# A nanobody interface on a Pseudomonas HPt domain

## The starting design and its site

The starting design was a nanobody set against a mostly helical face of an HPt domain-containing protein from an unclassified Pseudomonas. All structures and effects on binding described here were computed, not measured.

Target: MDSFFRYAQYHDVIFPDGMGDSKRLVAGFKGAECAVSAVKYLARGDRGRLLMFIQQVRSVNRSDVDVLLAAVDARDRIWVAKCAHKILGSAGVFKYESLVKHCGFMESACVNESWVVLVELSKRIKWLICQLDKSLAVLIAEEN

Starting nanobody: EVQLVESGGGLVQAGGSLRLSCVASGIDISSNWMAWYRQPPGNERDWVATIYGDRIAYADSVKGRFTVSRDNAKNTLYLQMNSLEPEDTATYYCWDNDRGIWGQGTLVTVSS

Structure prediction before any mutation:
Amino acid sequence: MDSFFRYAQYHDVIFPDGMGDSKRLVAGFKGAECAVSAVKYLARGDRGRLLMFIQQVRSVNRSDVDVLLAAVDARDRIWVAKCAHKILGSAGVFKYESLVKHCGFMESACVNESWVVLVELSKRIKWLICQLDKSLAVLIAEEN
Amino acid sequence: EVQLVESGGGLVQAGGSLRLSCVASGIDISSNWMAWYRQPPGNERDWVATIYGDRIAYADSVKGRFTVSRDNAKNTLYLQMNSLEPEDTATYYCWDNDRGIWGQGTLVTVSS
Repeated sequence: MDSFFRYAQYHDVIFPDGMGDSKRLVAGFKGAECAVSAVKYLARGDRGRLLMFIQQVRSVNRSDVDVLLAAVDARDRIWVAKCAHKILGSAGVFKYESLVKHCGFMESACVNESWVVLVELSKRIKWLICQLDKSLAVLIAEEN
Repeated sequence: EVQLVESGGGLVQAGGSLRLSCVASGIDISSNWMAWYRQPPGNERDWVATIYGDRIAYADSVKGRFTVSRDNAKNTLYLQMNSLEPEDTATYYCWDNDRGIWGQGTLVTVSS
């Protein structure tokens, strides 16, 4: 199946500009709430372990986004694919399905797709990670 | 045994320079995804820079001041830190992403 064709069909669900269609995207994929639940499950009710996991997840997610954006700015398809693969792995552990799907699309898109497509995918991936970061920040405040 | 050992930290005045080293033993890091992180006192561990082959990325806060390099013959990763600011005060850690291991850290203190 052509990954560009799949992305084009999926593009109407993904809102590349602004925040207005985030609810449409969430309707098609699991949002950050499932990832928050996965983080809680992995901590197994231990408050100290939960806070350590949250801090680690937030730190890694921030660096992963910054490295992905640097690879896109450099127009380096091999590096972008490596970055997308790295994010996909961690997103799978947290069952963050929308992030998993976007990273999978980006990894495939690196083969043939235009930089317009790759830039838009990177913006969406950044937005999805930002949503998880916001949800984890709320969780930290609640656990204090 | 596999380990990463950071060194080169210390006390330096603002505007000064330091060069950190991360020596790997028990593994070959020459093609690995390596990174520098730092943890300011009482704060979260923050990303500083990443190197993967000849590809290098920097956090915005250190661009133009910090340089990552690697000496494969010595199995060593370097962080050259110039124009240091008090905000650069932190424990600096080396990270090997391929193996999932951290170094022990080296403390850098930048006084005003």

Numbering is sequential along each chain, and residues belong to the nanobody unless marked as the target's.

In CDR1, W33 lay against target V67, W79, K82, C83 and K86. In CDR2, T50 met target V67, Y52 met target K82, and R55 and A57 rested on target W79, with R55 also forming a salt bridge to target D76. Framework residues Y37, E44, R45 and W47 lined the stretch from target R58 to V67.

## The loops around target W79 and K82

Each mutant was built on, and compared with, the best design so far, called the template. The first, W33Y with R55I, was a far poorer predicted binder. It shrank a broadly contacting ring and removed the charge paired with target D76. No reliable placement emerged, so its new contacts were unknown.

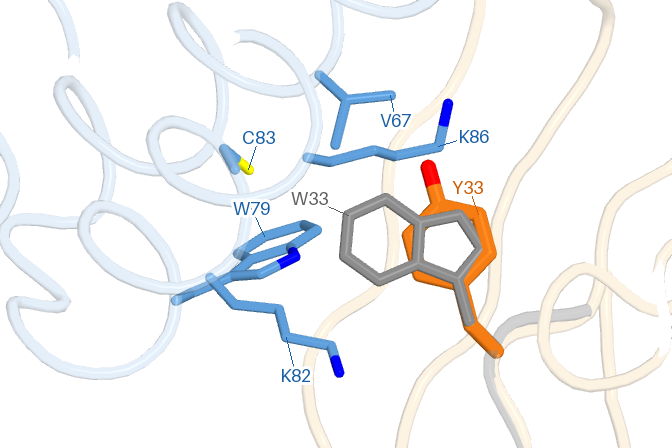
W33Y overlaid on the template's pose beside target V67, W79, K82 and K86, with the old side chain gray, the new one orange and target residues blue. Here and below, any dashes link polar atoms that lie close in one sampled model; the text counts only contacts that most of the models share.

A57V with D98Y was predicted to destabilize the complex severely. A57 had touched target W79, whereas D98 in CDR3 had no steady partner. Added bulk may have interfered, but the mutant's position was too uncertain to tell.

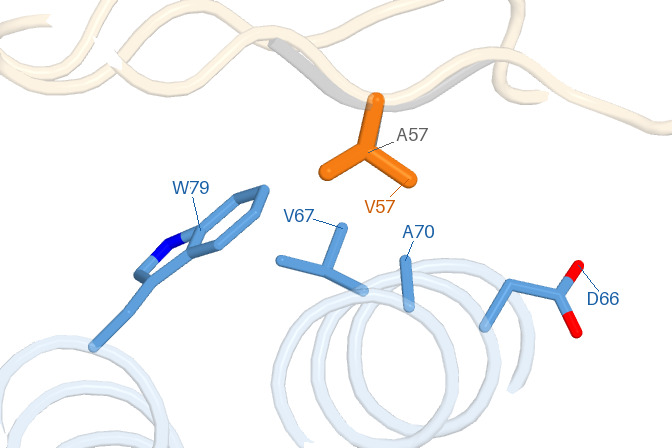
A57V overlaid on the template's pose, with target D66, V67, A70 and W79.

Combining W33D and R55M gave a much poorer predicted binder with no dependable binding mode. Aspartate lacks the broad surface that W33 had offered, and methionine, although long like arginine, cannot form a salt bridge with target D76.

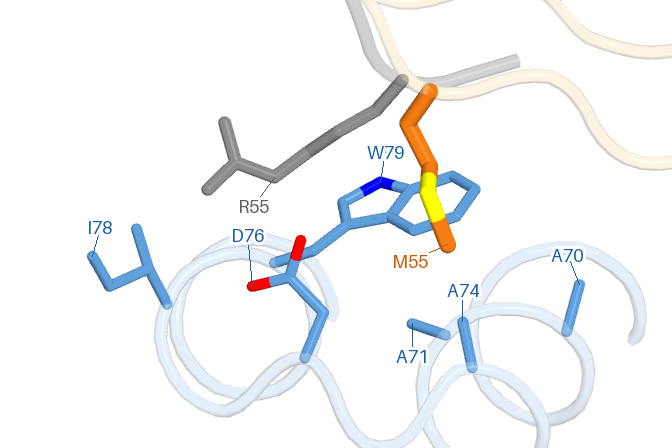
R55M near target D76, I78 and W79.

The mutant carrying Y52D, I56F and G100I was a better predicted binder and became the template. Where Y52 had simply leaned on target K82, D52 formed a salt bridge with it, and also hydrogen-bonded to and packed against target W79. Position 56 only grazed target W79 before and after, and position 100 had no steady contact in this model. Pairing a carboxylate with the lysine was the likeliest source of the gain, although that replacement was not isolated.

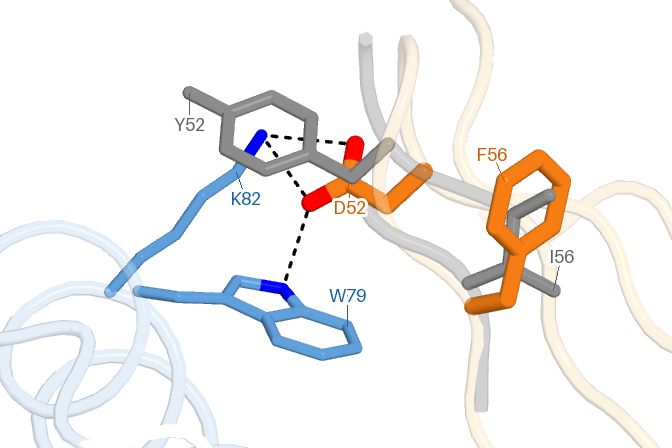
Y52D and I56F with target W79 and K82.

W33Q with R99N was predicted to stabilize the complex greatly, and both were carried forward. W33 had contacted target V67, K82, C83 and K86, of which Q33 kept only V67. Position 99 had no steady partner in either form. The nanobody also shifted: Y37 moved its hydrogen bond from target S63 to target D66, R45 gained a backbone hydrogen bond to target R62, W47 reached target A70, and E44 lost its salt bridge to target R58. Removing the bulky indole may have let the framework settle more favorably, so a residue with many contacts need not be the best choice.

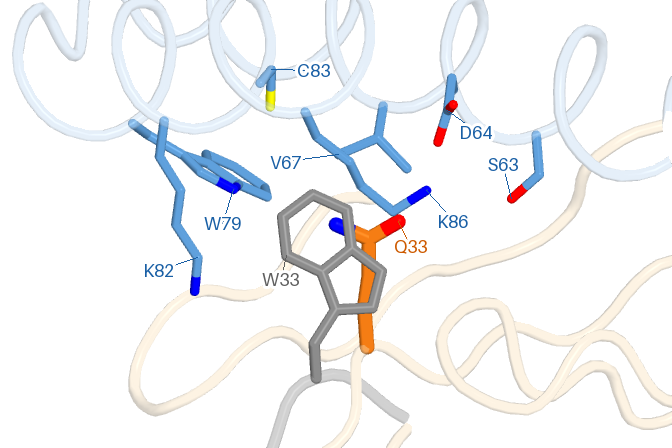
W33Q among target V67, W79, K82, C83 and K86.

## CDR2 and CDR3 along the target helices

Together, R55N, F56W and N97V made a far poorer predicted binder that could not be placed reliably. Position 56 had been marginal, but R55 had paired with target D76 and N97 had hydrogen-bonded to target D64. Both acidic groups may have been left without partners.

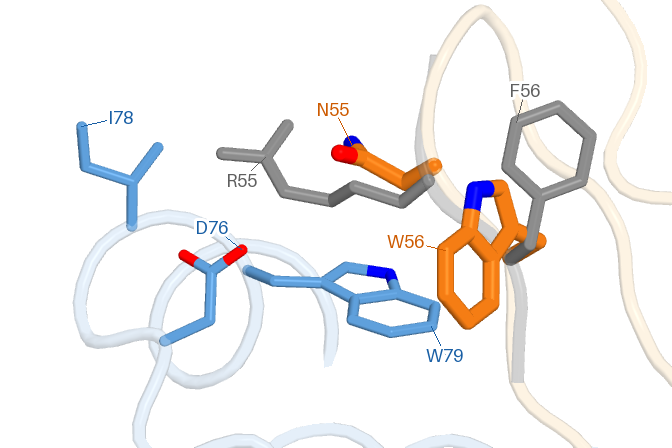
R55N and F56W overlaid on the template's pose, with target D76, I78 and W79.

Q33I, D52L and I100H were predicted to destabilize the complex strongly, leaving its geometry unresolved. Leucine could not reproduce the polar bonds from D52 to target W79 and K82. Histidine also brought polarity where I100, in the current template, lay against target Q56 and V60.

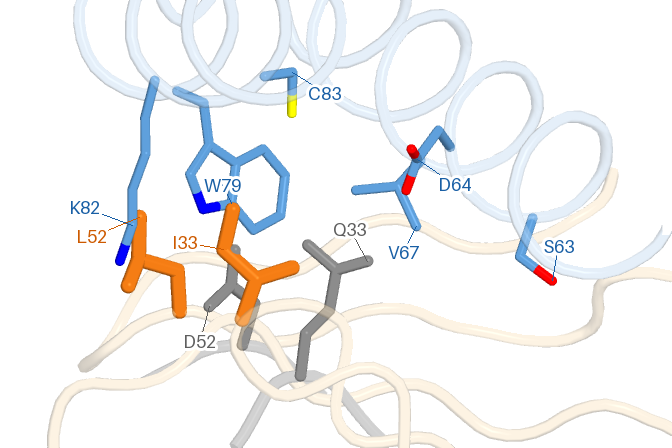
Q33I and D52L near target V67, W79 and K82.

The reversions Q33W and D52Y, joined by F56T, yielded a much poorer predicted binder. Its contacts could not be assigned, but restoring the indole and removing the charge facing target K82 plausibly undid the earlier gains.

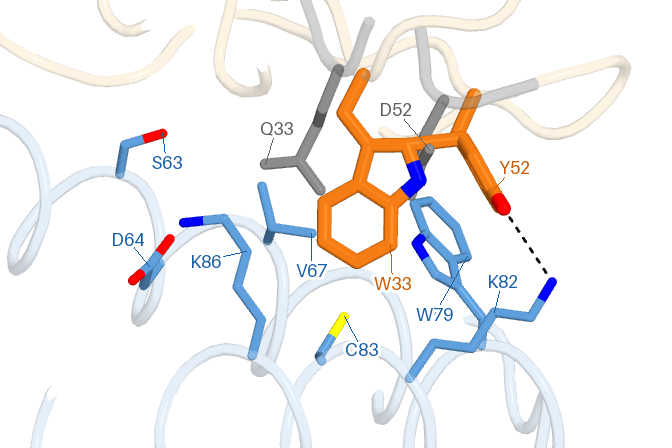
Q33W and D52Y near target V67, W79, K82 and K86.

For R55D with I100Y, a large destabilization was predicted, with no settled orientation. Aspartate at 55 would probably repel target D76, and tyrosine may have been too large for the place of I100 beside target V60.

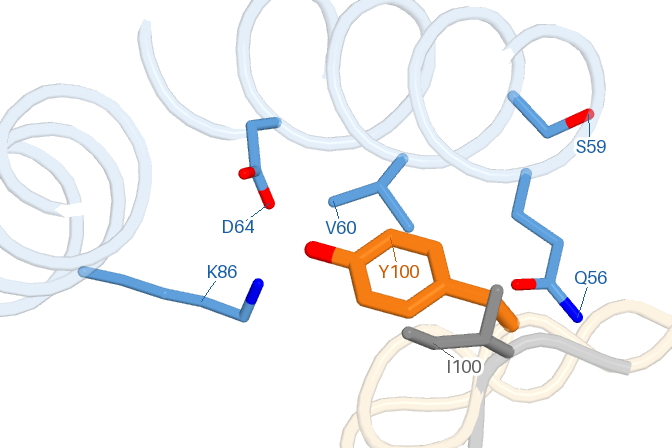
I100Y overlaid on the template's pose, with target Q56, S59 and V60.

The T50D, D52N and R55I mutant was also a far poorer predicted binder, and its placement was uncertain. It removed the charges that had paired with target K82 and D76, and introduced one where T50 had met the nonpolar target V67.

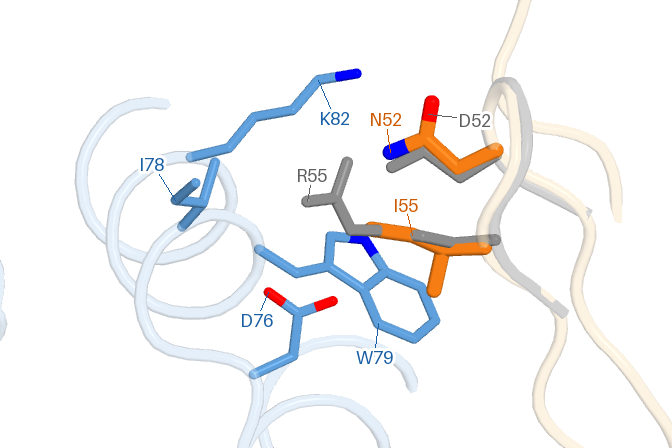
R55I and D52N overlaid on the template's pose, with target D76, I78, W79 and K82.

## The surface around target V67

Q33F with A57L was predicted to destabilize the complex greatly. Yet packing increased: F33 reached beyond target V67 to target W79 and K86, and L57 added target A70 and A71 to its contact with target W79. Meanwhile, D52 lost its hydrogen bond to target W79, and the nanobody's K63 lost a salt bridge to target D73. The extra nonpolar contact apparently did not compensate for these polar bonds.

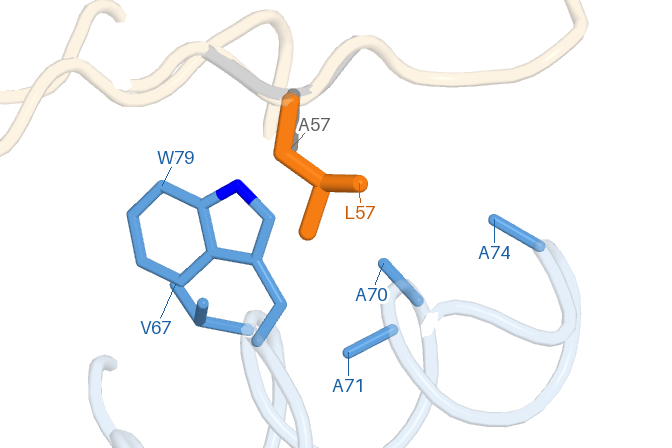
A57L with target V67, A70, A71, A74 and W79, the template overlaid on the mutant's pose.

Pairing Q33M with N97I produced a much poorer predicted binder without a trustworthy pose. Methionine might still have covered target V67, but an isoleucine side chain could not supply the hydrogen bond to target D64.

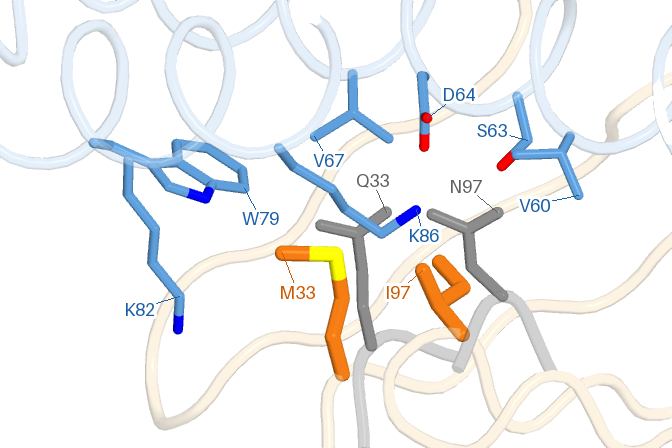
N97I and Q33M near target V60, S63, D64 and V67.

## The charged contacts and surrounding loops

R55V with N97G was predicted to be strongly destabilizing, and no clear arrangement was found. Both replacements removed side chains that had engaged acidic residues, target D76 and D64, and glycine may also have loosened CDR3.

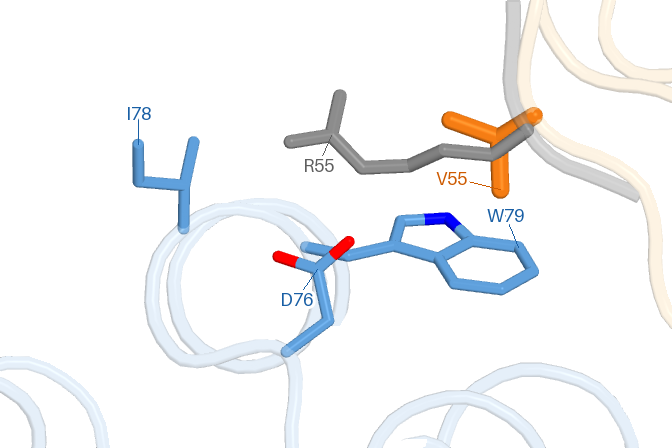
R55V overlaid on the template's pose, with target D76, I78 and W79.

With R55Y, N97H and I100T, the nanobody was a far poorer predicted binder whose contacts remained undefined. All three new side chains can hydrogen-bond, but tyrosine lacks a charge for target D76, histidine would approach target D64 differently, and threonine offers target V60 less nonpolar surface.

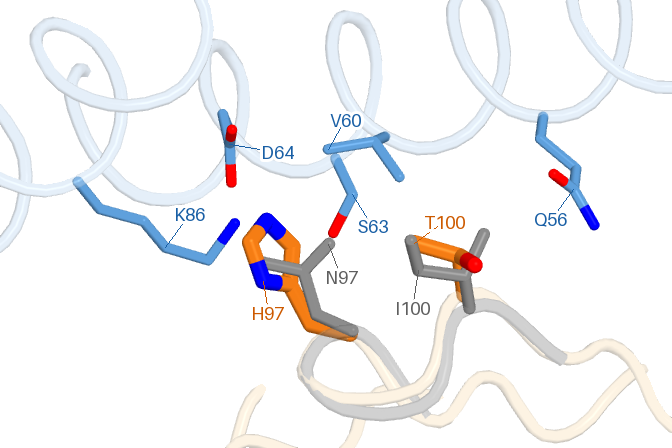
N97H and I100T overlaid on the template's pose, with target Q56, V60 and D64.

D52N with R55H was predicted to destabilize the complex severely. Both positions stayed polar, but asparagine is neutral and histidine mostly so. Although the mutant could not be positioned with confidence, the result suggested that charge mattered opposite target K82, target D76 or both.

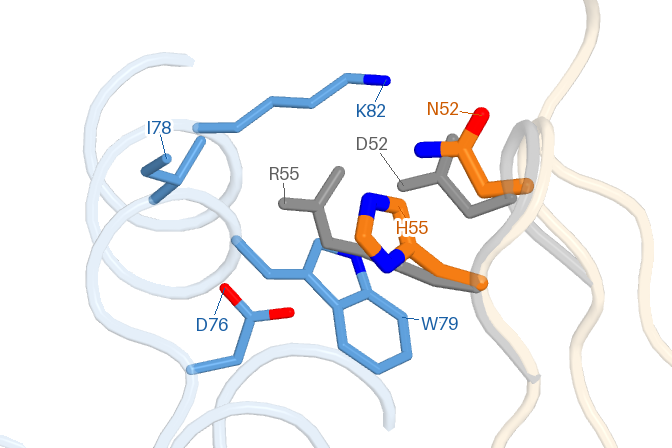
D52N and R55H overlaid on the template's pose, with target D76, I78, W79 and K82.

Introducing Q33F, N97F and I100V gave a much poorer predicted binder with no well-defined fit. Two new rings may have crowded the helix bearing target D64 and V67, and F97 had no side-chain donor to replace that of N97.

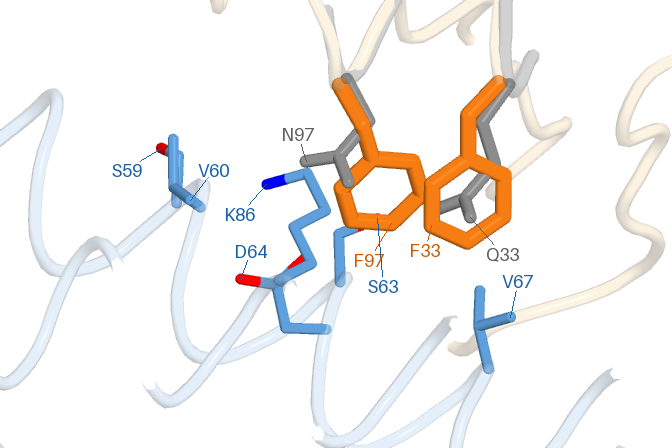
Q33F and N97F overlaid on the template's pose, with target V60, S63, D64 and V67.

D52K, F56L and I100L were predicted to destabilize the complex greatly. The new contacts could not be determined, but lysine reversed the charge facing target K82, probably turning attraction into repulsion.

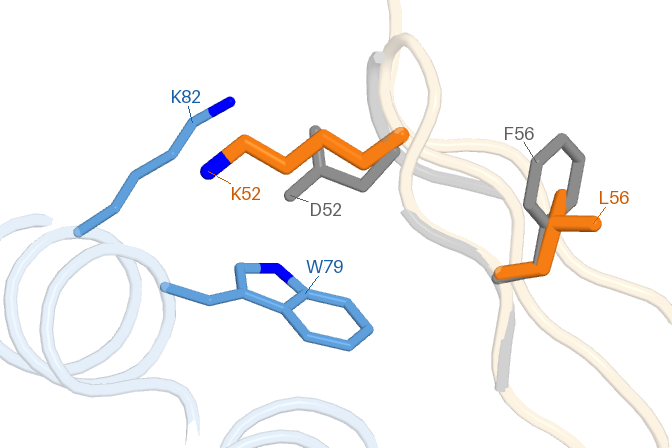
D52K and F56L overlaid on the template's pose, with target W79 and K82.

The D28T and D98S mutant was a better predicted binder and became the template. It removed negative charges from CDR1 and CDR3, but neither position touched the target steadily before or after, so the contacts did not explain the gain.

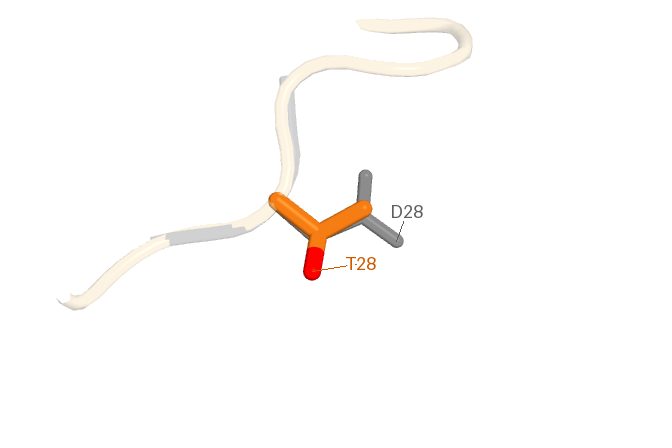
D28T, with the template overlaid on the mutant's pose and no target residue close enough to draw.

## The interface as a whole

That mutant was the best design overall and a far better predicted binder than the start, with a confidently modelled interface. It carried D28T, W33Q, Y52D, I56F, D98S, R99N and G100I.

Final nanobody: EVQLVESGGGLVQAGGSLRLSCVASGITISSNQMAWYRQPPGNERDWVATIDGDRFAYADSVKGRFTVSRDNAKNTLYLQMNSLEPEDTATYYCWDNSNIIWGQGTLVTVSS

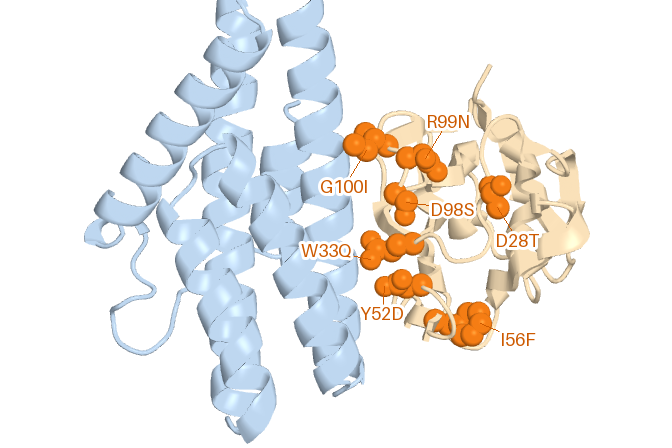
The final complex, with the target pale blue, the nanobody pale orange and side chains that differ from the start as orange spheres.

The predictions favored matched charges around target W79: aspartate at 52 for target K82 and arginine at 55 for target D76. Nearby, they favored modest side chains, with Q33 and T50 on target V67 and A57 on target W79. In CDR3, the preferred design offered a hydrogen-bonding N97 to target D64 and an aliphatic I100 to target Q56 and V60. Aromatic Y37, W47, W95 and W102, which were never varied, covered the helix from target S59 to A70.

The predictions disfavored mutants that neutralized or reversed the charge at 52 or 55, returned a large ring to 33, enlarged 57 or replaced N97. Because replacements always came in combination, each of these single-position preferences remained an inference.